# Fitting a minibinder to sporulation initiation phosphotransferase B

The binder covers the face of a β-sheet, and the helix beside it, on sporulation initiation phosphotransferase B from Fervidibacillus. Aromatic rings and a methionine lie exposed on this surface among many glutamates.

Target sequence: MKNWEPIELLRHVRHEWLNKLQLIQSYLSVGNEKRALEIIDETIFECKQEANLSNLPFRKLSTFLLTYPFQTYPILLKYEVNGDGTADGTLDEKLFSWFQQFLKNMNEVVSIGEENELYIMMEVMNKQIRIFIHFTGLIRDSKRIEFFLKQTEDFFTIENVQFNHETLQFSLVV

Starting binder, 71 residues: DWIFRRARFFIRYYSYKASRKGPTKEQREVFEKIRNMDPEELKEFAKNYSTDDPRLRKFIRSLASILRSES

Folding the sequences together gives this model.
């Protein structure tokens, strides 16, 4: 896990906000209010998901996922966090270690230059966690991912695995 | 319910991406059409929709895969 200096994080956050505001301003200047509002709605929704993630009792996992976009990886990460957020905080290390290894493996096996995207939906309610994962892109080493998913069964229940060279989808029940 | 929430999650983020990249007319029409579909309409759409747009085809396959994830 990268050790971030606070000033580095602030620069990344500022840069992201400037890019979003400049894009909104650009659409308004050409009279496209509909596109401007869509970007605003997207930004508001993403900020809400960041808050939901940071409010979980998973300090290591949340920090890892929140700061992941600040590094240049071939996979674009998108997430949504739903539910009341009540969870057993002692699961933090286990979830963090799994996600760290999962993303490490995925980033090493995808074809650079493709649109590689990973969608993570977490439902955290009544001290239970369900995680949906959907990847689209191009996977060059399917056997490495198959092996990782097999190992994952030692830690979590895996459900509904669908897998080919362009798509990987499954759920974890924690 | 869980399946439908997963489909909505995927549609939301994919439409945000398409909007940033300058969506084609067909892409815009598809996103507007599916925005308000109920679960059964969405399943029928994902099953039956055909397109020559490779990015839209990939989206439809992913959407169908998500809607099928229940055994």

The binder meets the target mainly through its helices 1 and 4. Each design mutates the incumbent, the best design so far, and is compared with it. All structures and binding outcomes here are computed, not measured.

## R5Y/F10N/I66L

Does R5Y/F10N/I66L make this a weaker binder? Yes, it is predicted to be far weaker. In the incumbent, helix 1 sets Arg5 against the target's Met121 and Glu123, and Phe10 against its Tyr119 and His134. Ile66, from helix 4, covers target Phe132 and His134. The mutant cannot be placed reliably. Losing a salt bridge and an aromatic ring together may be why, and the starting design stays.

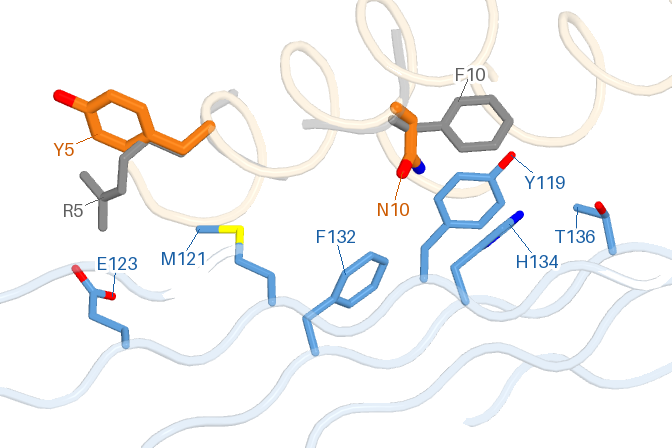
F10N and R5Y laid onto the earlier pose, with old side chains gray, new ones orange, and target residues, including Tyr119, Met121 and Glu123, blue. Dashes in these pictures mark polar contacts in a single prediction; the text goes by what most predictions agree on, which may be fewer bonds.

## R12P/S62K

Is R12P/S62K harmful or helpful? Very harmful, by prediction. The binder's Arg12 rests on target Phe45 and pairs with Glu80, while its Ser62 hydrogen-bonds to target His134. No dependable complex emerges for the mutant. Proline may disrupt helix 1, and lysine may fit poorly on helix 4.

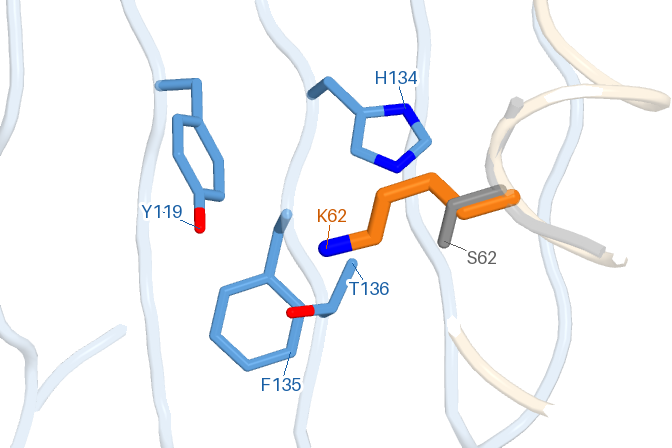
S62K laid onto the earlier pose, near target Tyr119, His134 and Thr136.

## F10W/R20Q/R68L

Is F10W/R20Q/R68L affinity-enhancing, affinity-reducing or neutral? It is computed to be strongly affinity-reducing, and its position on the target is uncertain. The binder's Arg20 and Arg68 only graze the target, so suspicion falls on the larger ring replacing Phe10 over target Tyr119 and His134. Removing positive charge near an acidic surface could also contribute.

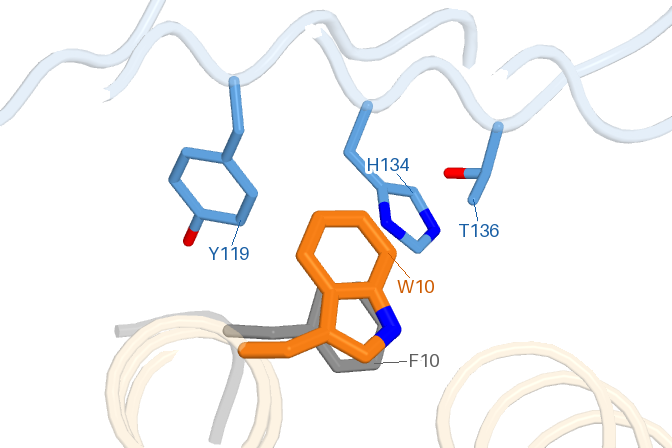
F10W beside target Tyr119, His134 and Thr136.

## R5K/E32S/I66M

Would R5K/E32S/I66M count as affinity maturation? No, it erodes predicted affinity. The binder's Lys5 keeps the salt bridge to target Glu123, its Met66 still covers target Phe132 and His134, and position 32 on helix 2 makes no lasting contact. The losses lie elsewhere: hydrogen bonds to target Tyr79 and His134, and a salt bridge to Glu115. These conservative substitutions may shift how the helices sit.

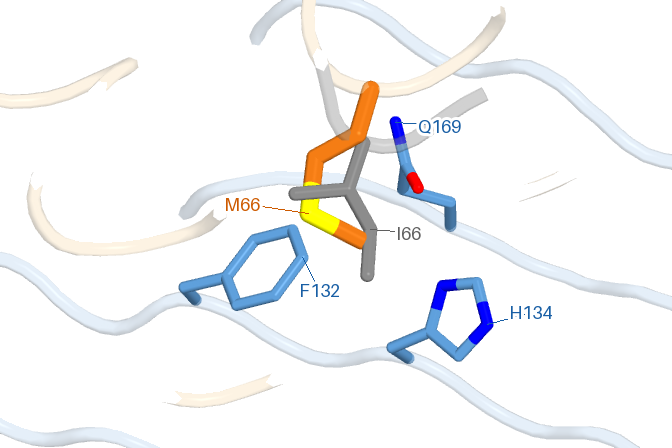
I66M beside target Phe132, His134 and Gln169.

## F9K/E32D

What should F9K/E32D do to binding strength, if anything? It is expected to weaken it greatly. The binder's Phe9 nestles among target Tyr79, Glu80, Tyr119, Ile120 and Met121, whereas its Glu32 has no steady partner. The mutant finds no convincing fit, plausibly because lysine brings a charge into a largely nonpolar contact.

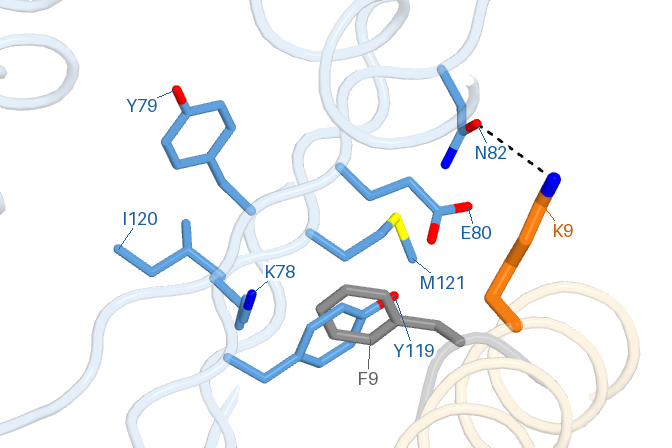
F9K among target Tyr79, Glu80, Tyr119 and Met121.

## Y16F/N36A/S62H

Is it true that Y16F/N36A/S62H binds less well than the incumbent? No, it is predicted to bind better. Without its hydroxyl, the binder's ring at 16 touches Ile39 as well as Glu42 on the target helix. Binder position 62 trades a hydrogen bond to target His134 for packing on Thr167, and position 36 stays out of contact. Added packing may outweigh the hydrogen bonds lost here and elsewhere. All three mutations carry forward.

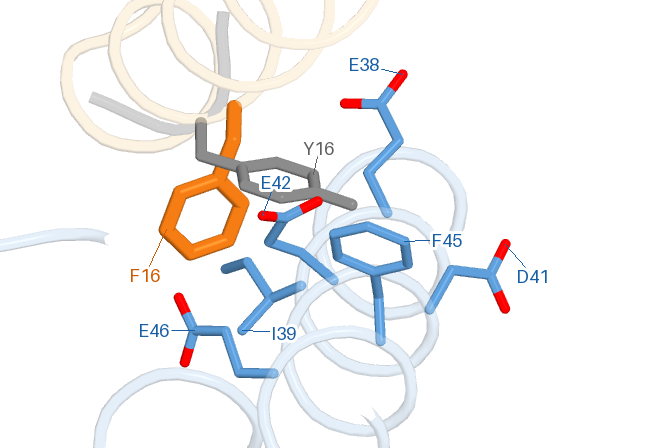
Y16F near target Ile39, Glu42 and Phe45.

## Y13M/S65I

Does Y13M/S65I weaken the binder? No, modelled binding is stronger, and both mutations are kept. The binder's Tyr13 lies on target Lys78 and Tyr119, while the flexible Met13 reaches target Phe45, Tyr79 and Tyr119. On helix 4, Ile65 gives up serine's hydrogen bonds to target Gln162 and Gln169 and leans on Thr167. Salt bridges also form to target Glu80 and Glu38, so the gain could come from nonpolar fit, charge pairing or both.

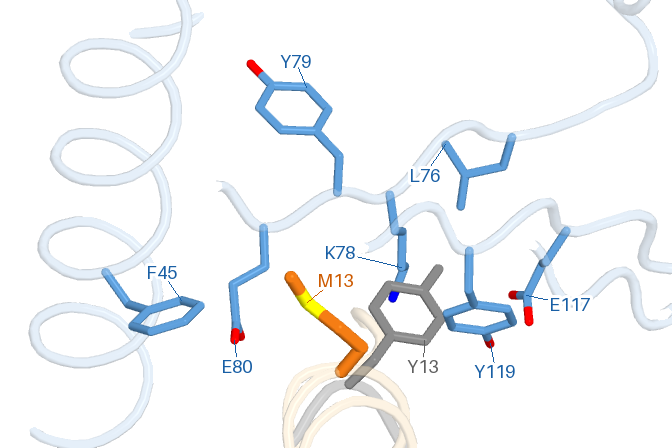
Y13M among target Phe45, Lys78, Tyr79 and Tyr119.

## R6A/K21R

Does R6A/K21R harm or help? It helps, according to the prediction, and becomes the incumbent. The binder's Ala6 still touches target Met121 and Phe132, suggesting that a long side chain is unnecessary there. Its Arg21 forms a salt bridge with target Glu115, where Lys21 merely brushes target Tyr27. Binder Ser19 gains a hydrogen bond to target Glu38, although the bridge to Glu80 is lost.

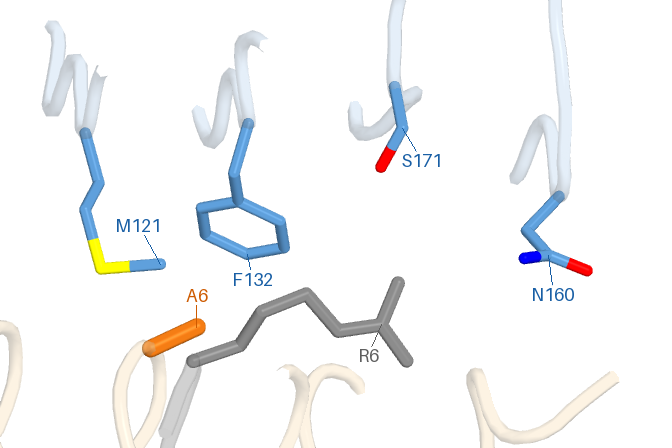
R6A beside target Met121 and Phe132.

## R5M/R20W/I66W

Does R5M/R20W/I66W enhance affinity, reduce it or leave it alone? It sharply reduces computed affinity. The binder's Arg5 and Arg20 pair with target Glu123 and Glu42, which neither replacement can do, and Trp66 adds bulk where isoleucine meets target Phe132 and His134. With no trustworthy bound structure, lost charge and crowding both remain possible causes.

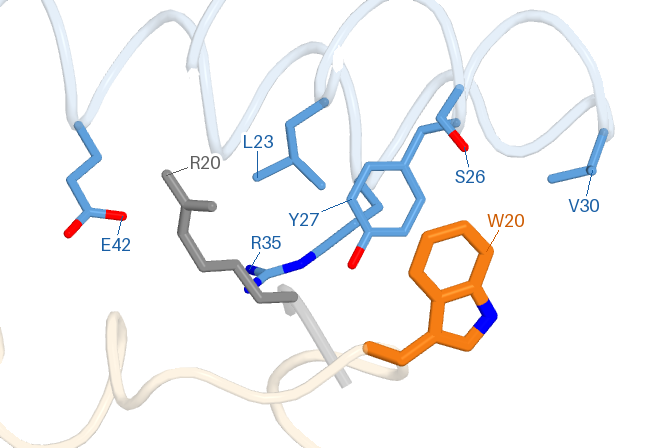
R20W with target Tyr27, Arg35 and Glu42.

## R5K/F9Y

Would R5K/F9Y mature affinity? No, predicted affinity falls a long way. The binder's Lys5 holds the bridge to target Glu123 but leaves Met121. Its Tyr9 retains only target Glu80 and Met121, losing Lys78, Tyr79, Tyr119 and Ile120. The added hydroxyl seems to keep the ring from seating, though the lysine may share the blame.

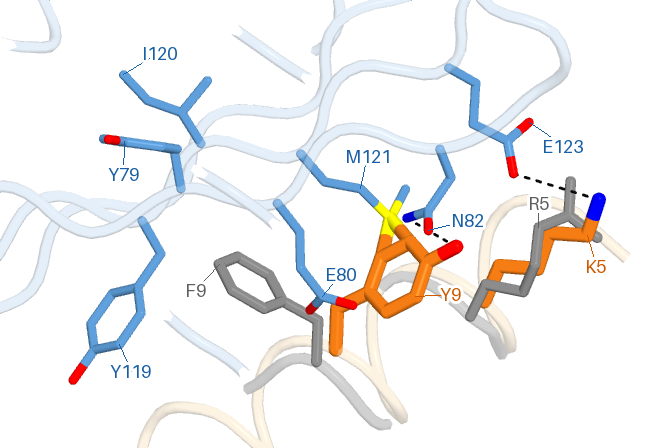
F9Y and R5K near target Glu80, Met121 and Glu123.

## F9L/F10Y

What can be expected of F9L/F10Y? Much weaker binding, in the model. The binder's Tyr10 preserves the packing on target Tyr119 and His134, but its Leu9 reaches only target Glu80 and Met121. That shrunken footprint suggests position 9 needs the shape of phenylalanine as well as its hydrophobicity.

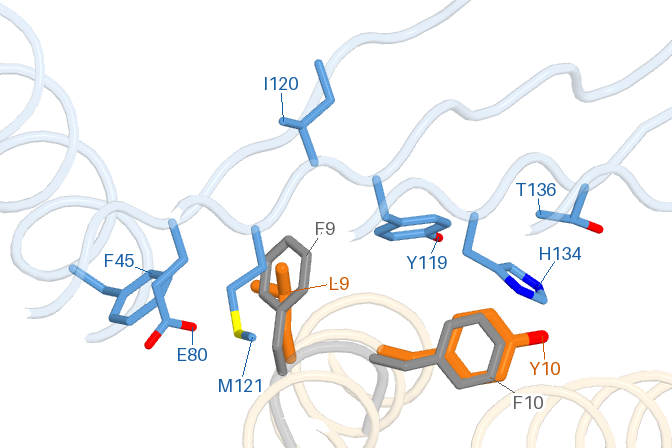
F9L and F10Y with target Glu80, Tyr119, Met121 and His134.

## W2F/Y14Q/E70K

Is it true that W2F/Y14Q/E70K falls short of the incumbent? No, its computed binding is better, and it takes over. The binder's Phe2 keeps most of tryptophan's contacts, covering target Met121, Glu123, Arg130 and Phe132. Its Gln14 hydrogen-bonds to target Tyr119, and Lys70, in the closing loop, makes a backbone hydrogen bond with target Asn160 as binder Ser69 loses one. Both replace glancing contacts and may help, but no single mutation can be credited.

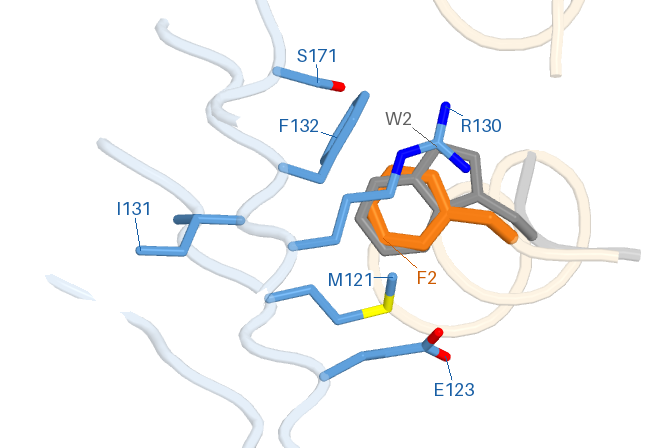
W2F against target Met121, Glu123, Arg130 and Phe132.

## F10W/R61N/H62K

Does F10W/R61N/H62K give a weaker binder? Yes, by prediction. The binder's Trp10 still lies on target Tyr119 and His134, but helix 4 loosens. Asn61 lacks arginine's bridge to target Glu166, and Lys62 only skims target His134, Thr136 and Thr167, a patch where histidine packs and hydrogen-bonds. These losses offer the likeliest explanation.

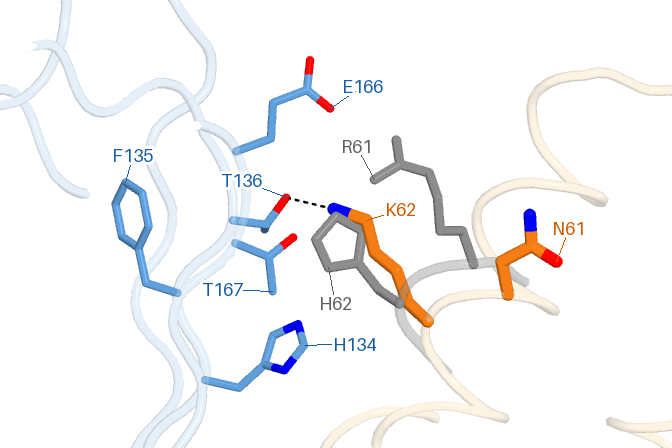
H62K and R61N near target His134, Thr136, Glu166 and Thr167.

## F10I/M13D/K70N

Is F10I/M13D/K70N harmful or helpful? Harmful, the model suggests. The binder's Asp13 gains a salt bridge to target Lys78 and a hydrogen bond to Tyr119, but leaves Phe45 and sits close to the target's Glu42 and Glu117. Repulsion and lost packing may outweigh the new bonds. Binder Ile10 keeps its predecessor's partners, while Asn70 lets go of target Asn160.

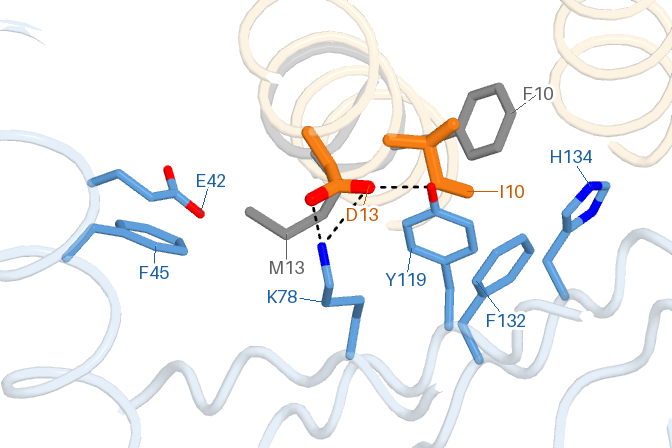
M13D and F10I with target Glu42, Phe45, Lys78, Tyr119 and His134.

## R28K/K58A

Is R28K/K58A enhancing, reducing or neutral for affinity? About neutral, as computed, so the incumbent stays. Arg28 on binder helix 2 sits near the like-charged target Lys34, and Lys58 on helix 4 scarcely reaches target Thr136. Neither replacement makes a lasting contact, and both positions appear peripheral.

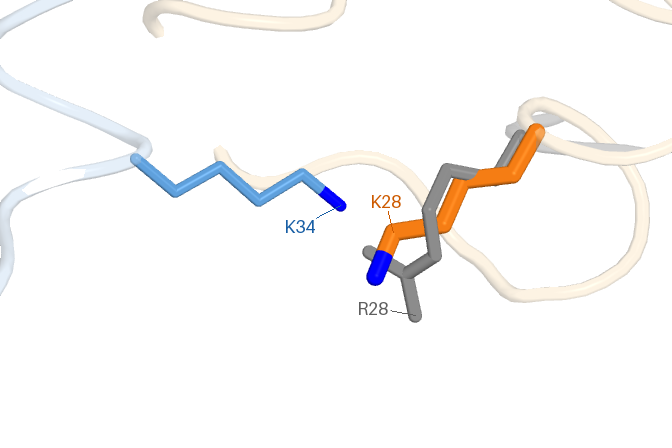
R28K with target Lys34.

## F2S/F9K

Would F2S/F9K be an affinity-maturing change? No, it severely erodes predicted affinity, and no credible docking remains. Both binder rings lie on the target's sheet around Met121. Replacing them with a small polar group and a charge probably strips helix 1 of much of its nonpolar grip.

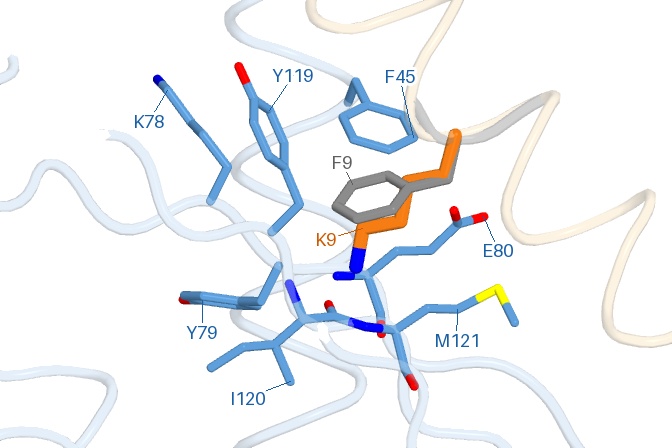
F9K laid onto the earlier pose, among target Tyr79, Tyr119 and Met121.

## F9Q/M13I/I65K

What would F9Q/M13I/I65K do to binding? It is expected to weaken it drastically. Glutamine removes the binder's Phe9 ring, branched isoleucine replaces the methionine on target Phe45, Lys78 and Tyr119, and lysine puts a charge where binder Ile65 meets target Gln162 and Thr167. The mutant's placement is unresolved, though the earlier designs make the missing ring the main suspect.

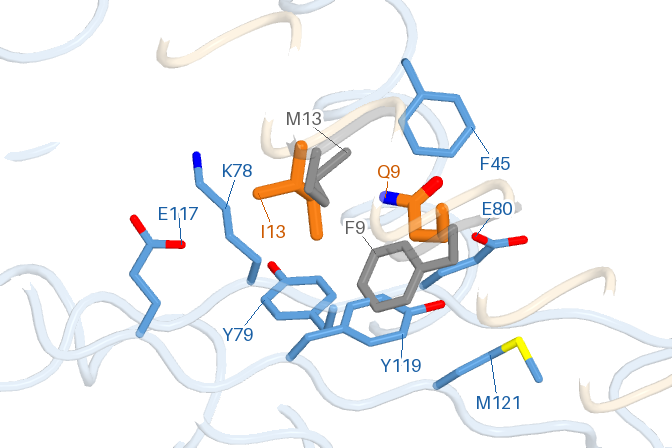
F9Q and M13I with target Phe45, Lys78, Tyr119 and Met121.

## F10Y/R12K/H62D

Is it true that F10Y/R12K/H62D no longer binds as well as the incumbent? No, it is predicted to bind about as well, though it is not adopted. The binder's Tyr10 stays on target Tyr119 and His134, its Lys12 stays on target Phe45, and its Asp62 still touches target His134 and hydrogen-bonds to Thr136. Tolerance of Tyr10 here points to Leu9 as the trouble in F9L/F10Y.

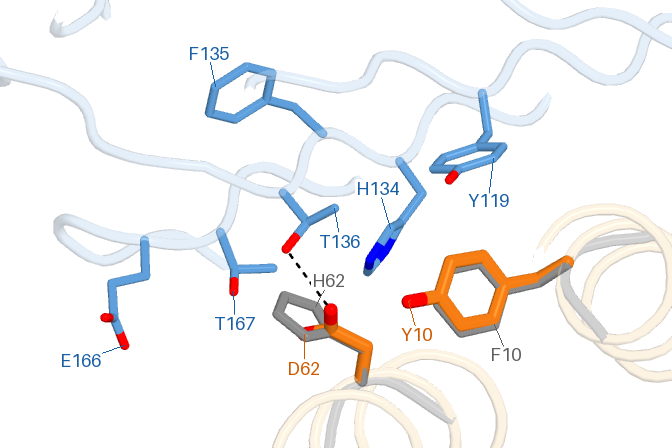
H62D and F10Y near target Tyr119, His134 and Thr136.

## What does this target want from a binder?

The best design is the incumbent established by W2F/Y14Q/E70K. It carries W2F/R6A/Y13M/Y14Q/Y16F/K21R/N36A/S62H/S65I/E70K and is predicted to bind far better than the start, with a confidently modelled interface.

Its sequence: DFIFRAARFFIRMQSFKASRRGPTKEQREVFEKIRAMDPEELKEFAKNYSTDDPRLRKFIRHLAIILRSKS

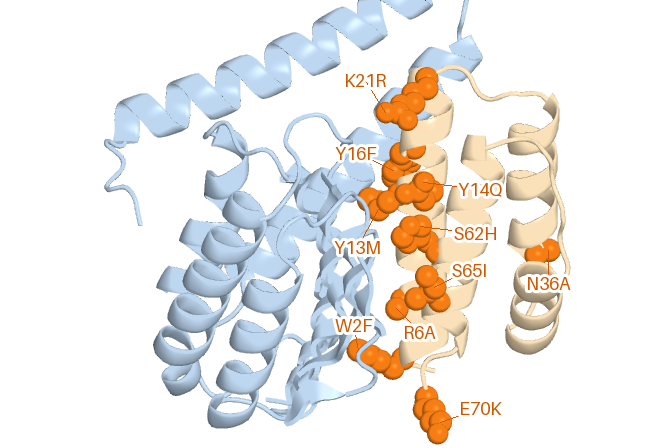
The whole final complex, with the target pale blue, the binder pale orange and side chains that differ from the start as orange spheres.

The predictions favor a nonpolar stripe along binder helix 1, centred on Phe9. Every design that replaces this ring, even with tyrosine or leucine, fares far worse. Around it, Phe2 and Ala6 cover target Met121 and Phe132, phenylalanine or tyrosine at 10 covers target Tyr119 and His134, and Met13 and Phe16 meet target Phe45.

On binder helix 4, they favor isoleucine at 65 and 66, and a residue at 62 that can hydrogen-bond to target Thr136, as histidine and aspartate do. Around the edge they favor positive charge: binder Arg5 for target Glu123, Lys17 and Arg21 for target Glu115, Arg20 for target Glu42, and Arg61 for target Glu166.

They disfavor designs with proline in helix 1, aspartate at 13, lysine at 62, tryptophan or a non-aromatic residue at 10, or replacements for Arg5 or Ile66. Because the mutations always come in groups, each preference is an inference, firmest for Phe9.